# Side-chain replacements in a nanobody against a YpoC family protein

The target is a YpoC family protein from Bacillales: MHKAGMDRKALLYSCWNNWLDMKEKIEEAYKQKNPEAANLIDIAIGNYLEMLGLFMNTESSSIDMSLIEPLNGIERLQYIRTKRAGHFAYVQLDALYSEAMKKAVSRLAMIK

The starting binder is a 124-residue nanobody, numbered sequentially rather than by an antibody scheme: EVQLVESGGGVVQPGGSLRLSCAASGFTISQVMMKWYRQAAGIERELIASIPPLGTTYYADSVKGRFTISRDNSENTMYLQMNSLRAEDTGLYYCVKGPSSGLSPGSPGDFRHWGQGTLVTVSS

The site is mostly helical. In the binder's CDR1, Met33 rests against target Glu50 and Lys35 forms a salt bridge with it. CDR2 meets target Leu11 and Ile43, while CDR3 reaches target Asp42, Leu49, Glu50, Ser61, Gln78 and Arg81.

All structures and binding effects here are computed, not measured in a lab. Each mutant is made from and compared with the current lead, the best design so far.

## Ser101Tyr

Ser101Tyr appears to impair predicted binding. The original CDR3 serine lies against target Asp42 and hydrogen-bonds to its backbone. The mutant cannot be placed reliably, so crowding by the larger ring is only an inference. The starting design remains the lead.

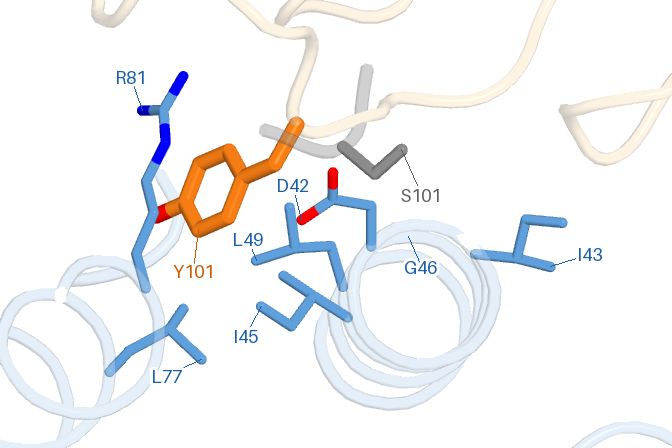
Ser101Tyr, with the old side chain in gray, the new one in orange, and target residues including Asp42, Ile45 and Arg81 in blue. Throughout, dashed lines are the polar contacts of just the one model drawn; the description keeps to bonds found in a majority of the models.

## Pro105Phe

Compared with the current lead, the binder carrying Pro105Phe shows a large gain in predicted affinity. The CDR3 proline contacts target Gln78 and Arg81, whereas phenylalanine settles among target Leu49, Ile63, Ile74 and Leu77. Covering this hydrophobic patch probably drives the gain.

Elsewhere, binder Gln31 gains a hydrogen bond to target Asn39, the backbone of binder Thr56 bonds to target Asn18, and binder Leu103 meets target Leu49. Pro105Phe is carried forward.

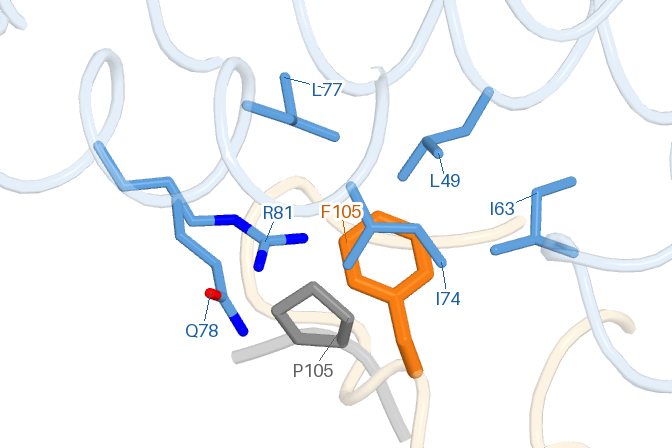
Pro105Phe with target Leu49, Ile63, Ile74, Leu77, Gln78 and Arg81.

## Tyr58Trp

Introducing Tyr58Trp sharply lowers predicted affinity. The CDR2 tyrosine leans on target Leu11, and the mutant has no dependable bound model. Tryptophan is also aromatic, but its wider ring may not fit here. Tyr58 stays.

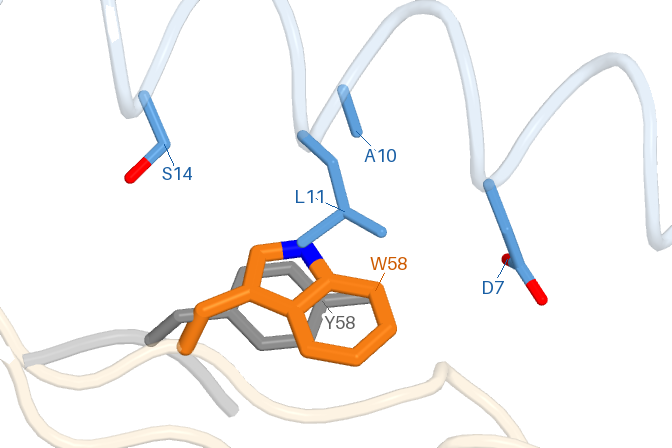
Tyr58Trp with target Asp7, Ala10, Leu11 and Ser14.

## Phe111Gly

Phe111Gly greatly weakens computed affinity. In the current lead, this CDR3 ring covers target Leu49, Gly53, Met56 and Ile63. Glycine removes that nonpolar surface and may loosen the loop, though the mutant's placement is too uncertain to tell. Phe111 stays.

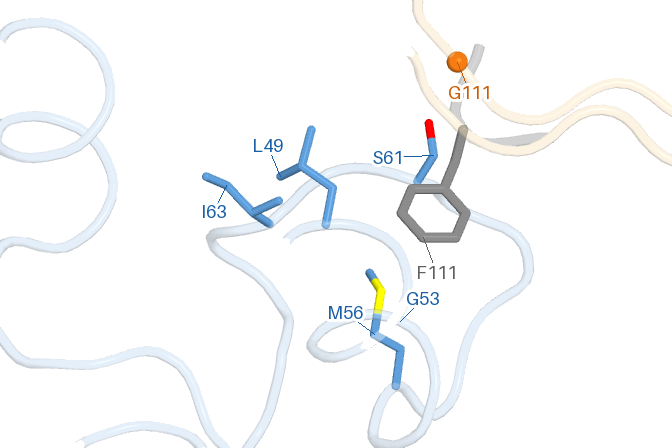
Phe111Gly with target Leu49, Gly53, Met56, Ser61 and Ile63.

## Phe105Thr

When modelled, Phe105Thr hurts binding. The small, polar threonine finds no lasting contact where phenylalanine covers the hydrophobic patch. The hydrogen bonds to target Asn39 and Asn18 also disappear, and binder Phe111 leaves target Met56, suggesting that the ring helps seat the wider interface. Phe105 is retained.

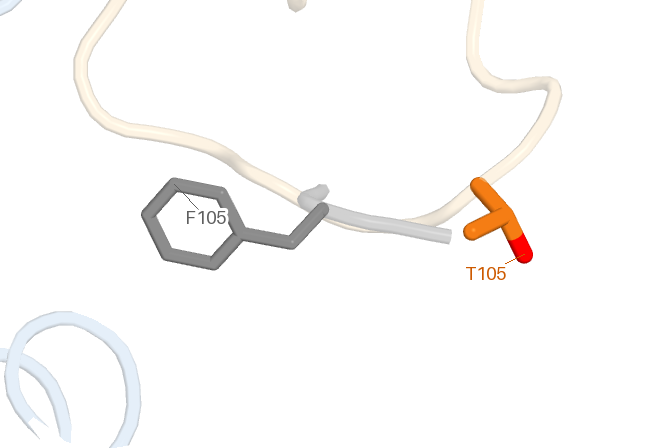
Phe105Thr, with the old binder laid onto the new pose and no target residue close enough to draw.

## Pro53Ala

With Pro53Ala in place, the target is predicted to be engaged better than by the current lead. Either residue at this CDR2 position touches target Ile43, but neighboring binder Leu54 shifts from target Ile43 to Met22. Removing proline's backbone constraint may let the loop settle more comfortably. Pro53Ala joins Pro105Phe in the lead.

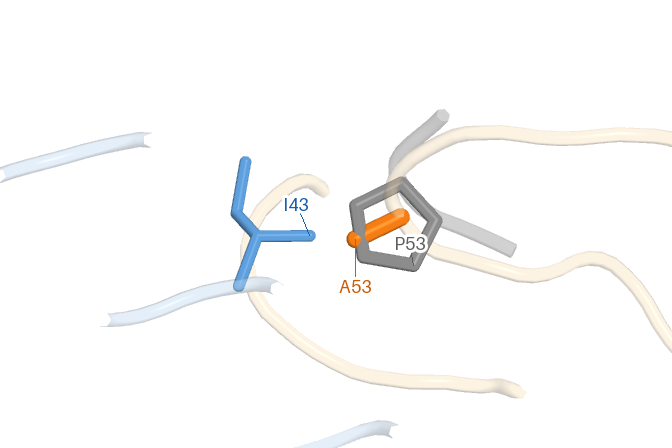
Pro53Ala beside target Ile43.

## Pro99Thr

Pro99Thr appears to impair predicted binding severely. The CDR3 proline sits against target Leu49 and Glu50. Threonine still touches the leucine, and its backbone hydrogen-bonds to the glutamate, but binder Phe111 loses target Gly53. Proline may hold a loop shape worth more than the new bond, and it is kept.

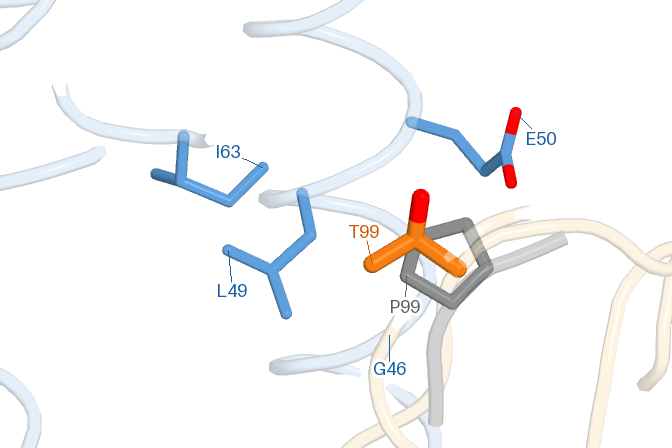
Pro99Thr with target Gly46, Leu49, Glu50 and Ile63.

## Phe105Pro

Relative to the current lead, the binder carrying Phe105Pro shows a loss of predicted affinity. The ring now lies against target Ile63, Ile74 and Arg81, while the restored proline only grazes target Asp64 and Leu77. Like threonine, it seems too small to cover the patch. Phe105 stays.

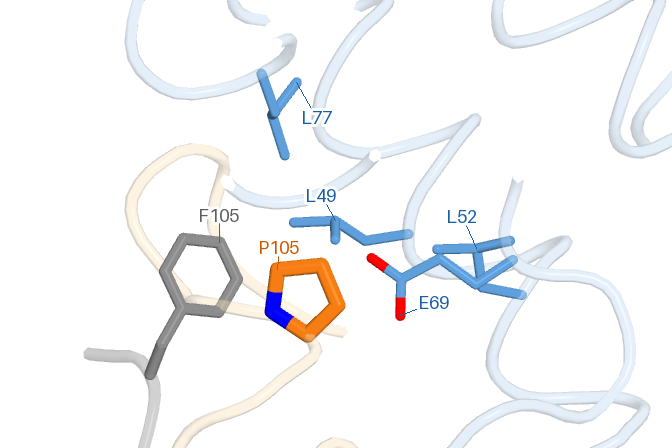
Phe105Pro, with the old binder laid onto the new pose, near target Leu49, Leu52, Glu69 and Leu77.

## Thr56Leu

Introducing Thr56Leu keeps predicted affinity about the same. In the current lead, this CDR2 threonine only brushes target Ser14 and Asn18, and leucine just skims the latter. Neither side chain seems to contribute much, and the lead keeps Thr56.

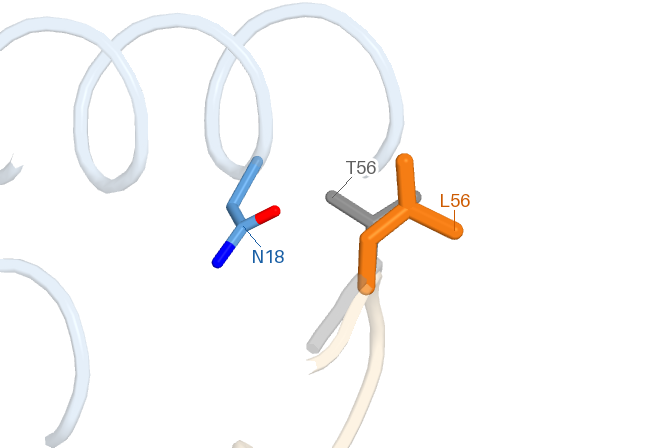
Thr56Leu beside target Asn18.

## Ser101Glu

Ser101Glu weakens computed affinity substantially. Serine now nestles against target Asp42 and Ile45, with its backbone hydrogen-bonded to target Arg81. Glutamate keeps that bond but loses the isoleucine contact and brings a negative charge close to the aspartate.

Repulsion likely outweighs the new contacts of binder Tyr58 with target Asp7 and binder Phe105 with target Leu49. The replacement is dropped.

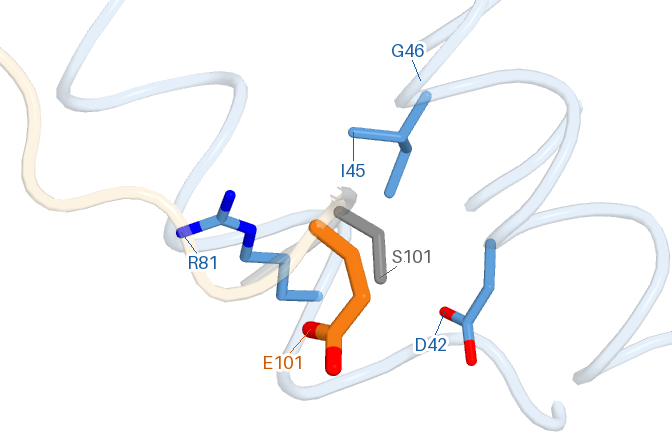
Ser101Glu with target Asp42, Ile45, Gly46 and Arg81.

## Phe111Ala

Evaluated computationally, Phe111Ala hurts binding badly. Phenylalanine spans target Leu49, Gly53, Met56, Ser61 and Ile63, while alanine holds no consistent contact. Since alanine lacks glycine's unusual flexibility, the missing ring is the simplest explanation for both mutants. Phe111 stays.

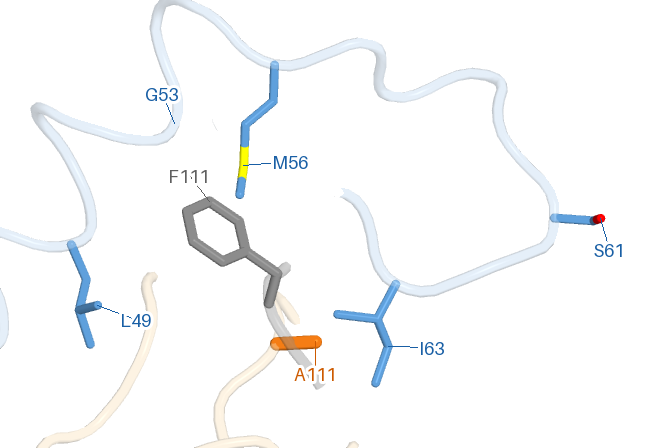
Phe111Ala with target Leu49, Gly53, Met56, Ser61 and Ile63.

## Ser100Leu

With Ser100Leu in place, modelled binding is far worse than for the current lead. Both side chains at this CDR3 position hardly reach target Leu49, and binder Phe105 even gains contact with it. The contacts do not explain the loss. Ser100 is retained.

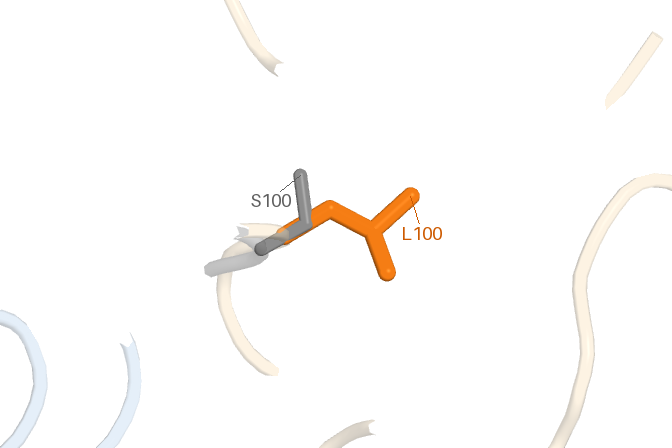
Ser100Leu, with no target residue near enough to draw.

## Arg112Thr

Arg112Thr appears to impair computed binding greatly. The CDR3 arginine hydrogen-bonds to the backbone of target Gly53, whereas the shorter threonine has no stable partner. Binder Phe111 also loses target Gly53, Met56 and Ile63, so arginine may help position its neighbor. A new contact between binder Glu46 and target Ala4 evidently cannot compensate, and Arg112 stays.

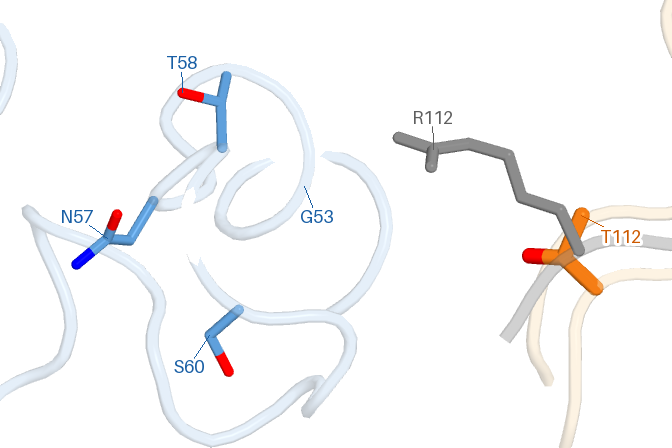
Arg112Thr with target Gly53, Asn57, Thr58 and Ser60.

## Gly98Met

Against the current lead, the Gly98Met mutant shows a large loss of predicted affinity. This glycine at the start of CDR3 makes only glancing contact with target Glu50. The mutant yields no trustworthy pose, but methionine may crowd the loop or restrict its backbone. Gly98 is kept.

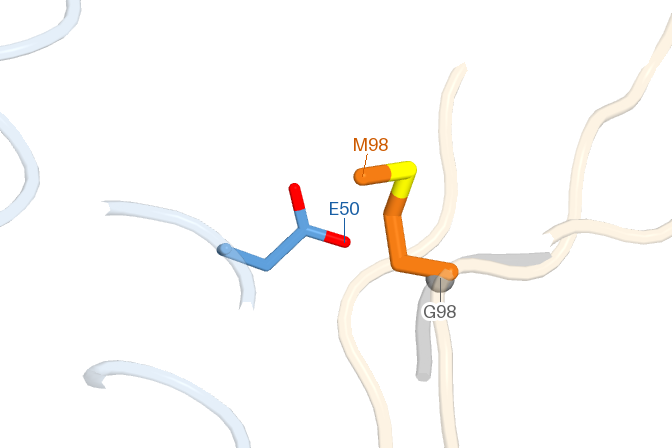
Gly98Met, with the mutant laid onto the earlier design's pose, beside target Glu50.

## Leu103Tyr

Introducing Leu103Tyr raises predicted affinity. Tyrosine preserves this CDR3 position's contact with target Leu49 and its backbone hydrogen bond to target Arg81, and adds a hydrogen bond to target Asp64. Binder Phe105 also picks up target Leu49. A ring tipped with a hydroxyl seems well suited to a spot where nonpolar surface meets an acidic residue. Leu103Tyr is carried forward.

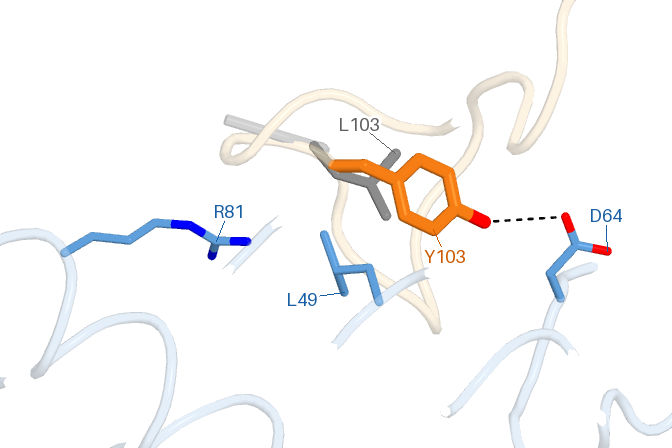
Leu103Tyr with target Leu49, Asp64 and Arg81.

## Ser101Ala

Ser101Ala leaves predicted affinity essentially as is. Alanine keeps the contacts with target Asp42 and Ile45 and the backbone bond to target Arg81, which also gains a hydrogen bond from binder Ser104. Taken with the tyrosine and glutamate mutants, this suggests that small size matters more than the hydroxyl. The lead retains Ser101.

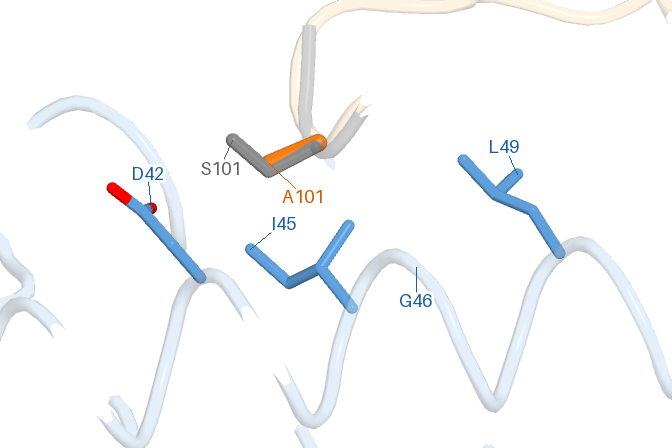
Ser101Ala with target Asp42, Ile45, Gly46 and Leu49.

## What this target wants from a binder

The best design combines Pro53Ala, Leu103Tyr and Pro105Phe. Its interface is modelled with confidence, and it is predicted to bind far better than the start.

Its sequence is: EVQLVESGGGVVQPGGSLRLSCAASGFTISQVMMKWYRQAAGIERELIASIPALGTTYYADSVKGRFTISRDNSENTMYLQMNSLRAEDTGLYYCVKGPSSGYSFGSPGDFRHWGQGTLVTVSS

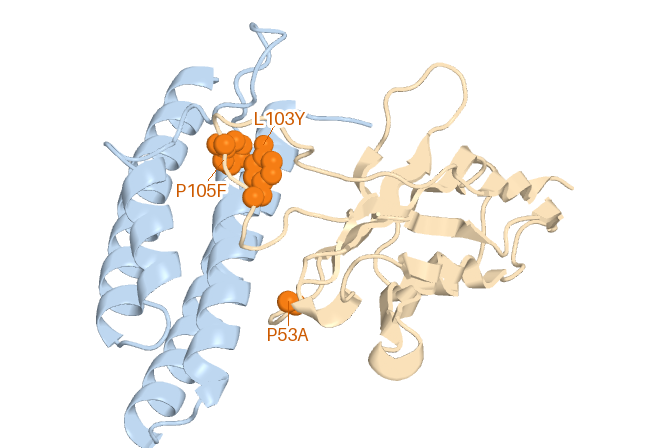
The final complex, with the target in pale blue, the binder in pale orange, and the side chains changed by Pro53Ala, Leu103Tyr and Pro105Phe as orange spheres.

The predictions favor aromatic CDR3 side chains gathered around target Leu49. In the final model, binder Phe105 also reaches target Leu52, Met56 and the loop from Asp64 to Ser66. Binder Phe111 covers target Gly53 and Met56, and binder Tyr103 hydrogen-bonds to target Asp64.

Around those rings, the preferred binder has a small, uncharged residue at 101, alanine over proline at 53, and Tyr58 against target Leu11. Its positively charged Lys35 and Arg112 both end up in salt bridges with target Glu50, although Lys35 is never varied. Binder position 56 accepts either threonine or leucine.

The predictions disfavor shrinking the binder's rings at 105 or 111, enlarging Tyr58 to tryptophan, shortening Arg112 to threonine, or putting bulk or negative charge at 101, beside target Asp42. They also favor leaving binder Gly98, Pro99 and Ser100 alone, since each replacement tried there carries a large computed cost.